# Interface review of a minibinder against molluscan P53 and DNA damage-regulated protein 1

The starting design was a 65-residue minibinder with two helices, modelled against P53 and DNA damage-regulated protein 1 from Mollusca. Its second helix lay along the target's helices, while its first met the target's C-terminal region.

Target: MGTDKIESSLCEIEVVAEQILANKQQIVDLDRKRNQIREAIRVLSKTHGEKKSWVCMSNMFIKMPEKSTKSILEKDYDKLDIEINSLRKTLKTEMNQLRDLENQDALTGFDLKPLSNQEIKAIESLI

Starting design: QIARLRREIRRLKREIRRLLRELREVGPRDPAIGAALRSQIIRLAIELLAAEEALEEAERRARRQ

The predicted pose of the binder on its target:
């Protein structure tokens, strides 16, 4: 009974740690995309007054309007911002779950628990 | 107060790194100290996440101004 409870608690800690690591990696990936979009918007704002490049074809001119491109990028930025904020809220929930599991382990036993490499990896991903 | 939050985030990351180093050095030899270090690291990580959320909010407001 005691050994089974300790093993179950360690498994829960490992699961939450994996969730934190995966969540943080997704935040990093989305933040990178958000930063790329911010830089593109900044460049478009700075080059205001410069014309879009014209694609010369034998019988047509194609123009890419700056306002339409910027508006699309701004919408994409806002979508990423919402998703990143949602993931940050989930990350806080996951860290609170990890804290609660650590407190339960302290109450259930005065024993040597294996050092969780996954827990350490999850924390290291936050810094 | 973006600058203040950035300073606090740097401080928290520095402290967490220090405690992680101590955990690796002392934790295997003293499980009670290792458990205390892990508990403190988790508390600081929660503070870090709260500070990062506050920074994101402050930066969002600055963009709209």
């Amino acid at each position: 009974m005691g050994t089974d409870k300790i093993e179950s608690s360690l498994c829960e800690i490992e699961v939450v740690a994996e969730q934190i690591l995966a969540n943080k990696q997704q935040i990093v990936d989305l933040d990178r995309k958000r930063n790329q979009i911010r830089e593109a918007i900044r460049v478009l704002s700075k080059t205001h007054g410069e014309k879009k490049s014209w694609v010369c074809m034998s019988n047509m001119f194609i123009k890419m309007p700056e306002k339409s491109t910027k508006s699309i990028l701004e919408k994409d930025y806002d979508k990423l911002d919402i998703e990143i904020n949602s993931l940050r809220k989930t990350l806080k929930t996951e860290m609170n779950q990890l804290r609660d599991l650590e407190n339960q382990d302290a109450l259930t036993g005065f024993d040597l628990k294996p050092l969780s490499n996954q827990e350490i990896k999850a924390i290291e991903s936050l810094i | 107060q973006i600058a203040r939050l950035r300073r606090e985030i740097r401080r928290l990351k520095r402290e967490i790194r220090r405690l992680l180093r101590e955990l690796r050095e002392v934790g295997p030899r003293d499980p009670a100290i290792g458990a205390a270090l892990r508990s403190q690291i988790i508390r600081l990580a929660i503070e870090l996440l709260a500070a990062e959320e506050a920074l994101e909010e402050a930066e969002r407001r600055a963009r709209r101004q």

On the binder's first helix, K13, I16 and R17 gathered around the target's last residue, I127, and binder L23 rested on target loop residue L115. On the second helix, I42, I46 and L49 covered a largely nonpolar patch around target M95. Farther along, binder E52, E53, E56, R60 and R63 formed salt bridges with a charged stretch of the target.

All structures and binding effects described here came from computational prediction, and none was measured in a laboratory. Each design was made from the best one so far, called the template, and edit positions always refer to the binder.

1. With I to N at position 46, the binder's predicted hold on the target tightened. Isoleucine had lain against target M95 and R99, and the more polar asparagine kept only M95. Elsewhere, the backbone of binder S39 gained a hydrogen bond to target E102, so the benefit may have come from a small resettling of the helix. This design became the template.

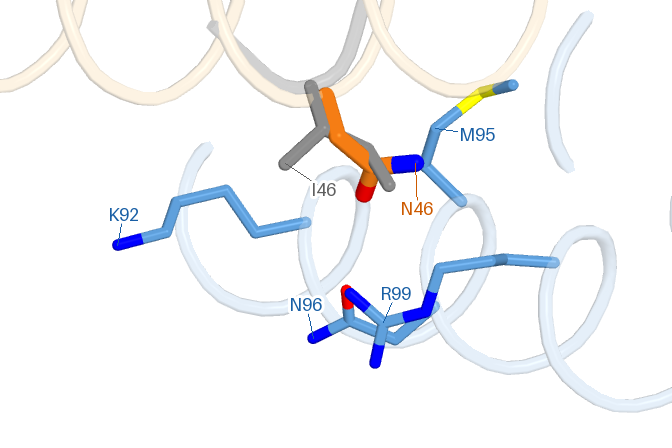
I to N at position 46, with the old side chain in gray, the new one in orange and target K92, M95, N96 and R99 in blue. In every panel, a dashed line is a polar contact in that particular model; some don't hold up in repeat predictions, and the text doesn't count them.

2. The edit L to N at position 23 severely compromised predicted affinity. Leucine had made a nonpolar contact with target L115, and with asparagine the binder could no longer be placed reliably. That contact may have mattered in this particular template, although there was no dependable structure to confirm it. The edit was dropped.

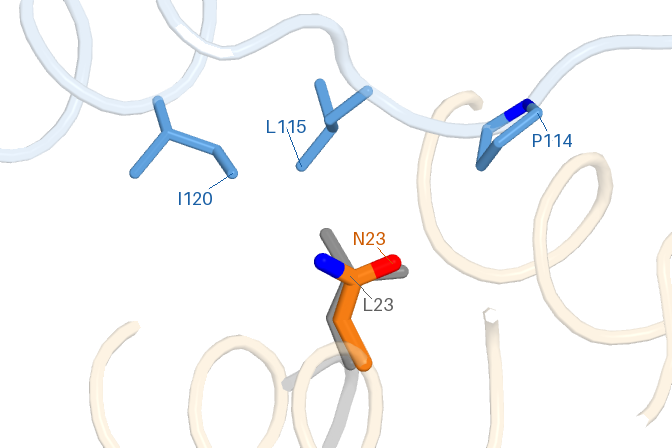
L to N at position 23, near target P114, L115 and I120.

3. The prediction placed K to L at position 13, with E to V at position 56, far below the template. No trustworthy binding arrangement emerged. Binder K13 had leaned on target I127, while binder E56 had bridged to target R34 and R88 despite lying near the target's acidic D31 and D81. Valine cannot form salt bridges, but the paired edits left its own cost unknown. Neither was kept.

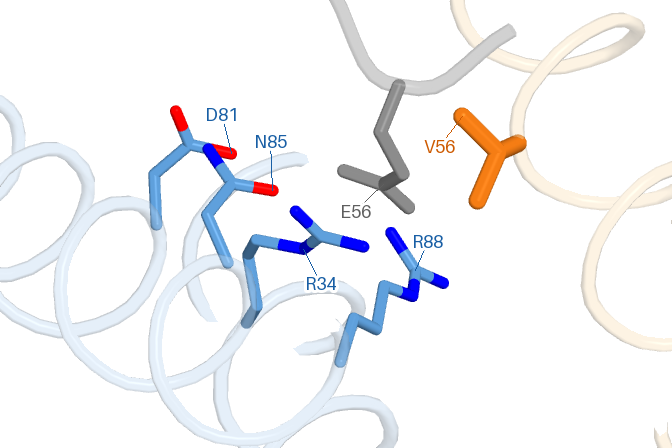
E to V at position 56, among target R34, D81, N85 and R88.

4. Compared with the template, L to Y at position 23 with R to E at position 43 was predicted to enhance affinity. Tyrosine kept the contact with target L115, hydrogen bonded to its backbone and also reached target P114. Binder R43 had lacked a steady partner, whereas glutamate formed a salt bridge with target R99. Either the fuller fit against the loop or the charge reversal could have helped, and both edits were carried forward.

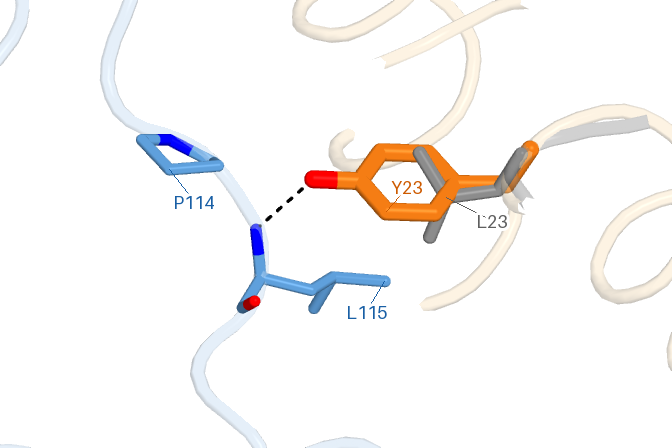
L to Y at position 23, beside target P114 and L115.

5. Following Y to N at position 23 and N to I at position 46, predicted binding was enhanced. The restored isoleucine lay against target R99 as well as M95, while N23 only grazed target L115 and I120. Binder I41 picked up target L115, and binder R24 lost its salt bridge to target E124. Asparagine at 23 had been very costly in design 2, so its effect apparently depended on context, perhaps on support from binder E43 and I46. This design became the template.

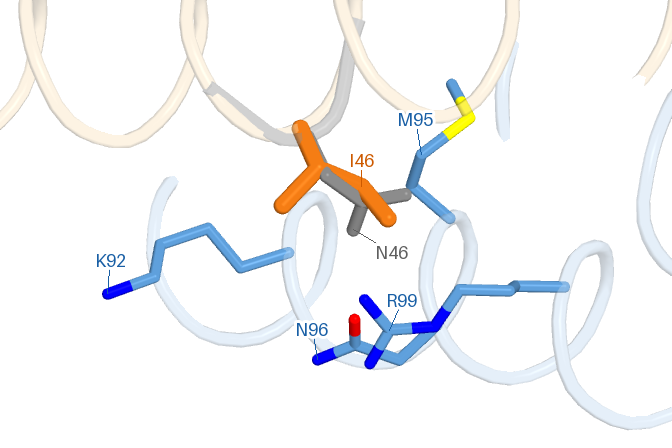
N to I at position 46, with target K92, M95, N96 and R99.

6. With K to R at position 13 and S to T at position 39, the modelled hold on the target was essentially unchanged. Arginine, long and basic like lysine, kept the contact with target I127. Threonine hydrogen bonded to target E102, which serine had only brushed, and binder R60 gained a hydrogen bond to target N85. Such bonds compete with water, which may explain why they added little. The template stayed.

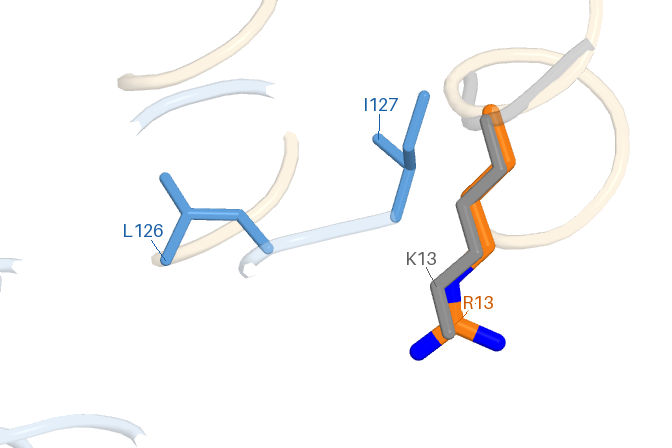
K to R at position 13, next to target L126 and I127.

7. The edits P to F at position 31 and L to Y at position 49 sharply compromised computed affinity. The binder's placement became uncertain. Its P31 had made no lasting contact, but its L49 had nestled among target L91, K92, M95 and L126. A larger, hydroxyl-bearing ring plausibly fitted that site poorly, though replacing the proline near the start of the second helix could also have mattered. Both edits were discarded.

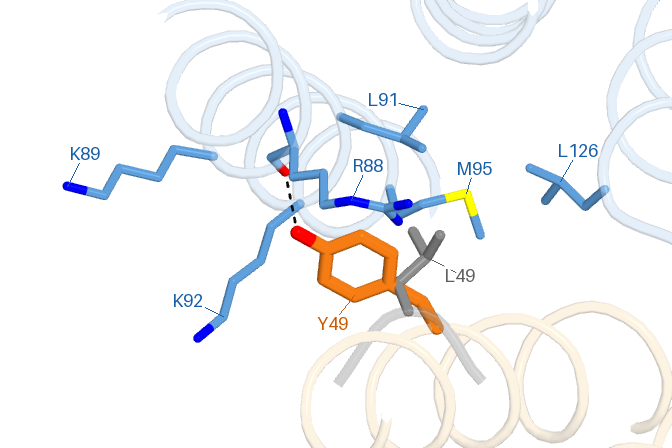
L to Y at position 49, with target residues including L91, K92, M95 and L126.

8. The calculation put L to N at position 49 below the template. Asparagine still touched target L91 but gave up target K92, M95 and L126. The loss spread to its neighbours, as binder A45 left target M95 and binder E53 lost both its packing and its salt bridge with target K92. This single edit suggested that leucine's nonpolar bulk seated the surrounding stretch of helix. Leucine was retained.

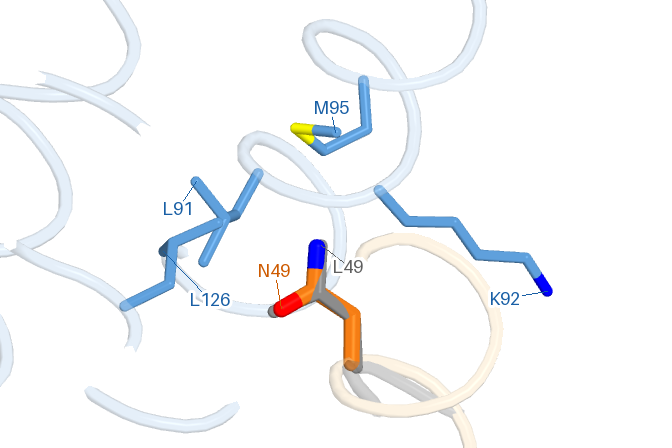
L to N at position 49, among target L91, K92, M95 and L126.

9. Relative to the template, K to Y at position 13 with G to V at position 34 was predicted to reduce affinity greatly. No reliable complex was obtained. Binder K13 had lain against target I127, and binder G34 had just reached target P114. An aromatic ring may have suited position 13 poorly, or valine may have crowded the target's loop, but the two could not be separated. Neither edit went forward.

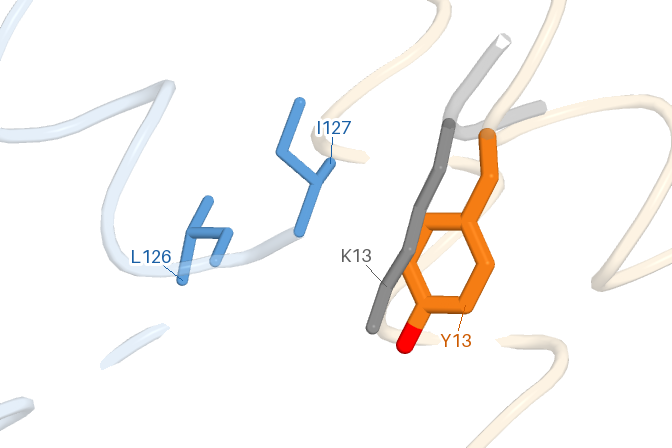
K to Y at position 13, beside target L126 and I127.

10. Following K to Q at position 13 and R to S at position 17, computed binding was about the same. Glutamine maintained the contact with target I127. The short serine scarcely reached that residue and lost arginine's hydrogen bond to its backbone, while binder R60 gained a hydrogen bond to target N85. Neither of the replaced positive charges appeared essential. The template was kept.

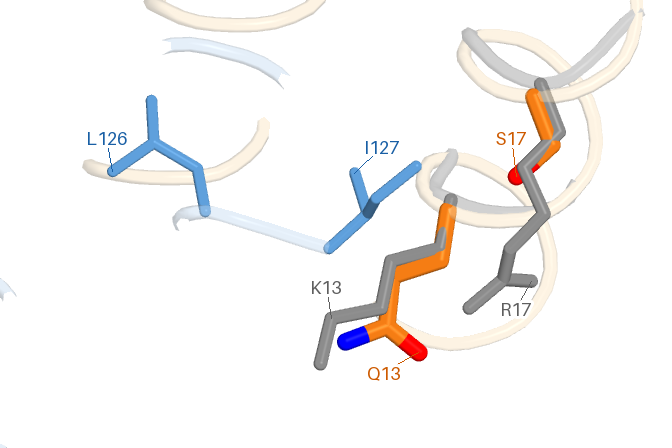
K to Q at position 13 and R to S at position 17, near target L126 and I127.

11. With A to M at position 32 and L to W at position 48, the predicted hold loosened greatly. Position 32 had no regular partner before or after. Tryptophan kept leucine's contact with target L126 and extended to I127, but binder R17 lost its backbone hydrogen bond there, and binder R63 came near the like-charged target R38. The bulky ring may have shifted the binder, since losing that hydrogen bond had been tolerated in design 10. Both edits were dropped.

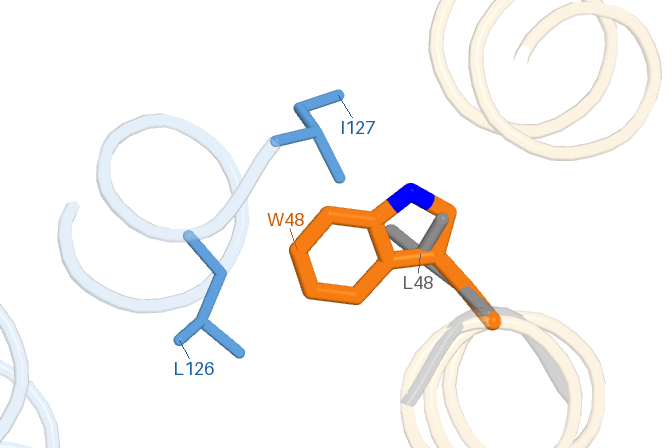
L to W at position 48, with target L126 and I127.

12. The edits R to W at position 17 and E to Q at position 53 left predicted affinity about where it was. Tryptophan lay against target I127 without arginine's hydrogen bond. Glutamine replaced glutamate's salt bridge and packing at target K92 with a hydrogen bond, suggesting that a neutral polar partner could serve that lysine adequately. The template did not change.

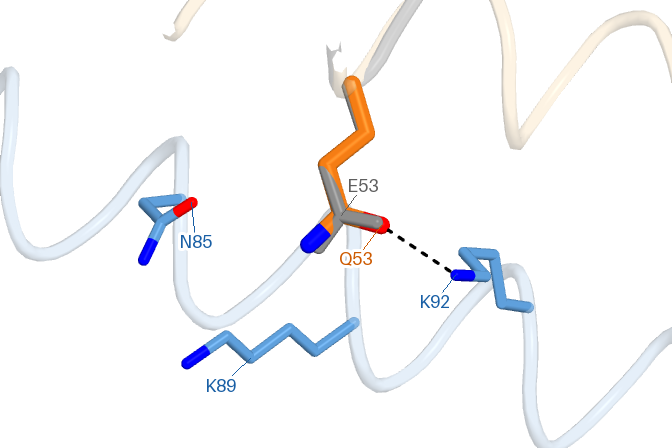
E to Q at position 53, near target N85, K89 and K92.

13. The prediction placed R to F at position 17 level with the template. Phenylalanine preserved the contact with target I127 but could not hydrogen bond to its backbone. Made alone, this edit was the clearest sign that arginine's charge and hydrogen bond were dispensable here. It was not carried forward.

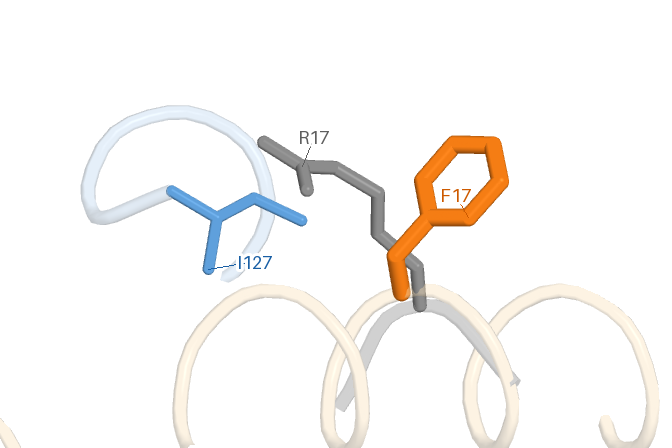
R to F at position 17, beside target I127.

14. Compared with the template, K to N at position 13 with R to P at position 38 was expected to reduce affinity. Asparagine still met target I127. Binder R38 had bridged to target E102 and E119 and lain along P114 and L115, of which proline kept only L115. New contacts from binder I42 to target M95 and E102, and from binder R60 to target N85, did not compensate. The lost salt bridges and proline's tendency to disturb helices were plausible causes, though not isolated. Neither edit was kept.

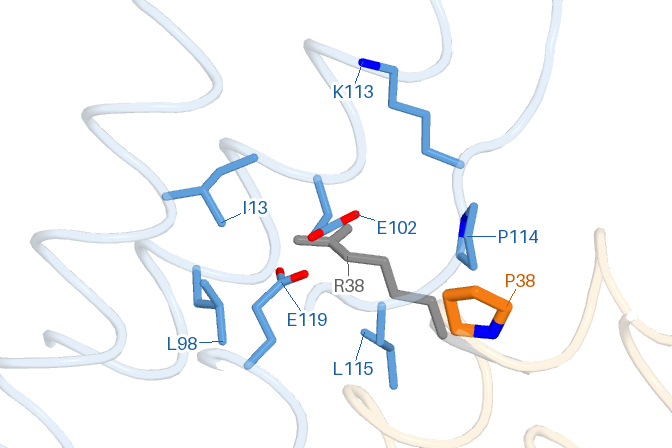
R to P at position 38, with target residues including E102, P114, L115 and E119.

15. Following K to L at position 13, predicted binding was greatly reduced. Lysine had rested on target I127, and with leucine the binder found no well-defined position. This edit was therefore enough to account for design 3. The contacts did not explain why a nonpolar residue fared so poorly beside an isoleucine, but arginine, glutamine and asparagine had all kept the contact, suggesting a preference for polarity. Lysine stayed.

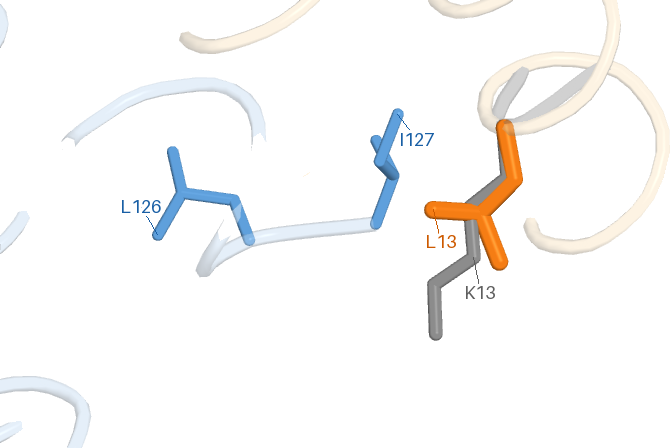
K to L at position 13, laid onto the earlier design's pose, with target L126 and I127.

16. With E to N at position 43, the computed hold on the target was about unchanged. Glutamate's salt bridge to target R99 gave way to a marginal contact. The bridge thus seemed unnecessary, and any benefit from this position in design 4 may have come from removing an arginine near the target's own. The template kept glutamate.

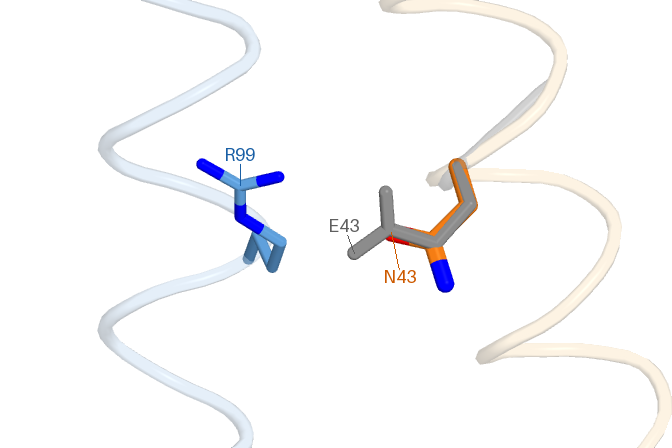
E to N at position 43, next to target R99.

17. The edits A to E at position 32 and A to D at position 50 spared predicted affinity without improving it. Position 32 remained without a steady partner, while aspartate formed a salt bridge with target K92 where alanine had made no lasting contact. That lysine already paired with binder E53, so another acid may have had little to add. Neither edit was adopted.

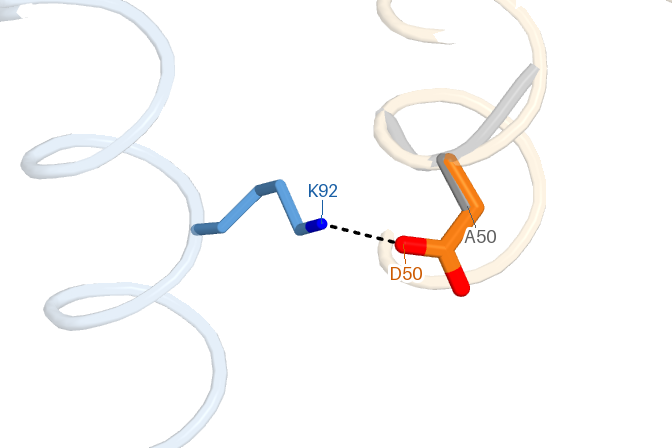
A to D at position 50, beside target K92.

18. The calculation ranked R to M at position 17, with A to P at position 35, alongside the template. Methionine touched target I127 without the backbone hydrogen bond. Proline kept alanine's contact with target L112 and added target K113. It may have been tolerated because it sat early in the second helix, where proline is usually less disruptive. The template stood.

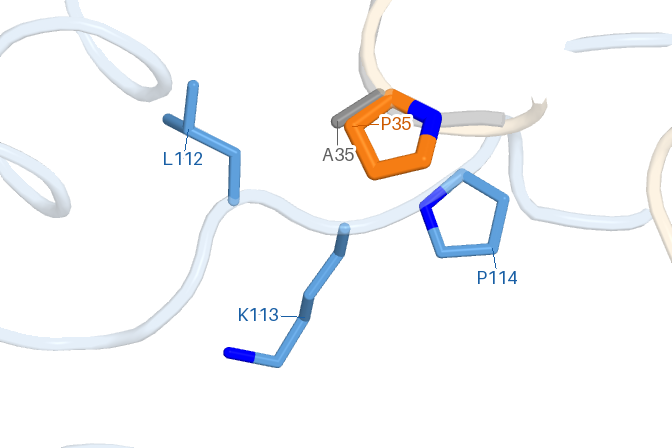
A to P at position 35, near target L112, K113 and P114.

19. Against the template, A to L at position 45 with L to Y at position 49 was predicted to reduce affinity severely. The new leucine added target I123 to alanine's contact with M95, but tyrosine kept only target L91, losing K92, M95 and L126. Binder R38, I41 and L48 parted from target P114, I123 and L126, respectively. Meanwhile binder L20 met target I120, and binder R24 and E52 bridged to target E124 and K24. The extra bulk probably pushed the helix into a poorer position, and both edits were rejected.

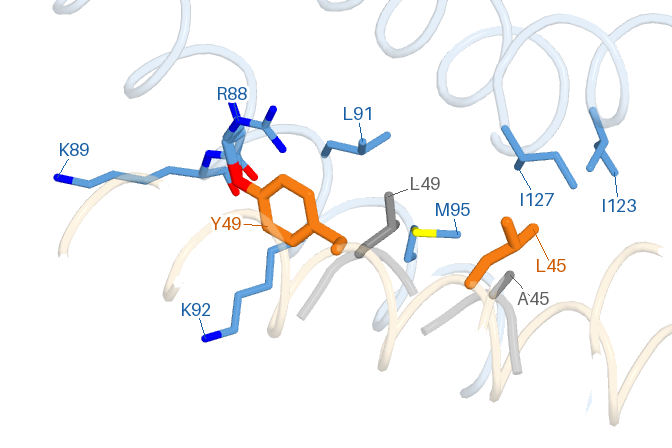
A to L at position 45 and L to Y at position 49, with target residues including L91, K92, M95 and I123.

The best overall was design 5, whose predicted binding ranked far above the start and whose interface was modelled with confidence. Because position 46 had returned to isoleucine, its net edits were L to N at position 23 and R to E at position 43.

Final design: QIARLRREIRRLKREIRRLLRENREVGPRDPAIGAALRSQIIELAIELLAAEEALEEAERRARRQ

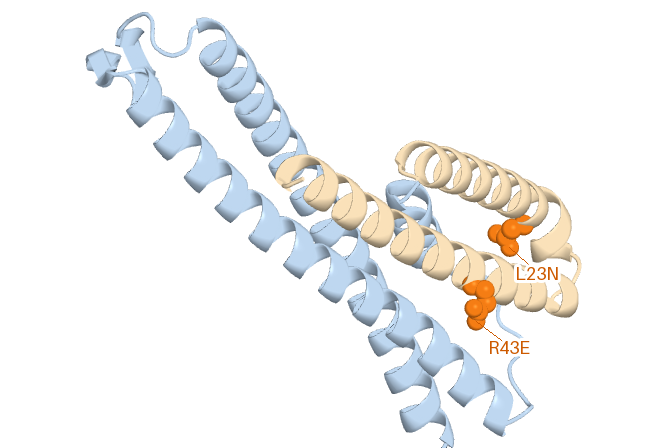
The whole final complex, with the target in pale blue, the binder in pale orange and the side chains that differ from the start as orange spheres.

The predictions favored a second helix with a closely fitted aliphatic centre, in which binder I41, I42, A45, I46, L48 and L49 covered target L91, M95, L98, I123 and L126. Leucine at 49 had the most direct support, while position 46 also accepted asparagine. Around that centre, the favored design matched the target's charges, with binder R38 facing target E102 and E119, binder E52 and E56 facing target R88, and binder R60, R63 and R64 facing the target's acidic patch at D78 and D81. None of those pairings was tested alone.

The predictions also favored a polar side chain such as lysine, arginine or glutamine at binder position 13, and accepted an acid or an amide at 43 and 53. Position 17 was permissive, and the effect of position 23 depended on the rest of the sequence. They argued directly against leucine at 13 and asparagine at 49. From paired edits only, they also cautioned against tyrosine at 13, proline at 38 and larger residues at 45, 48 and 49. Additional contacts did not reliably improve predicted binding, and keeping the nonpolar centre seated appeared to matter more.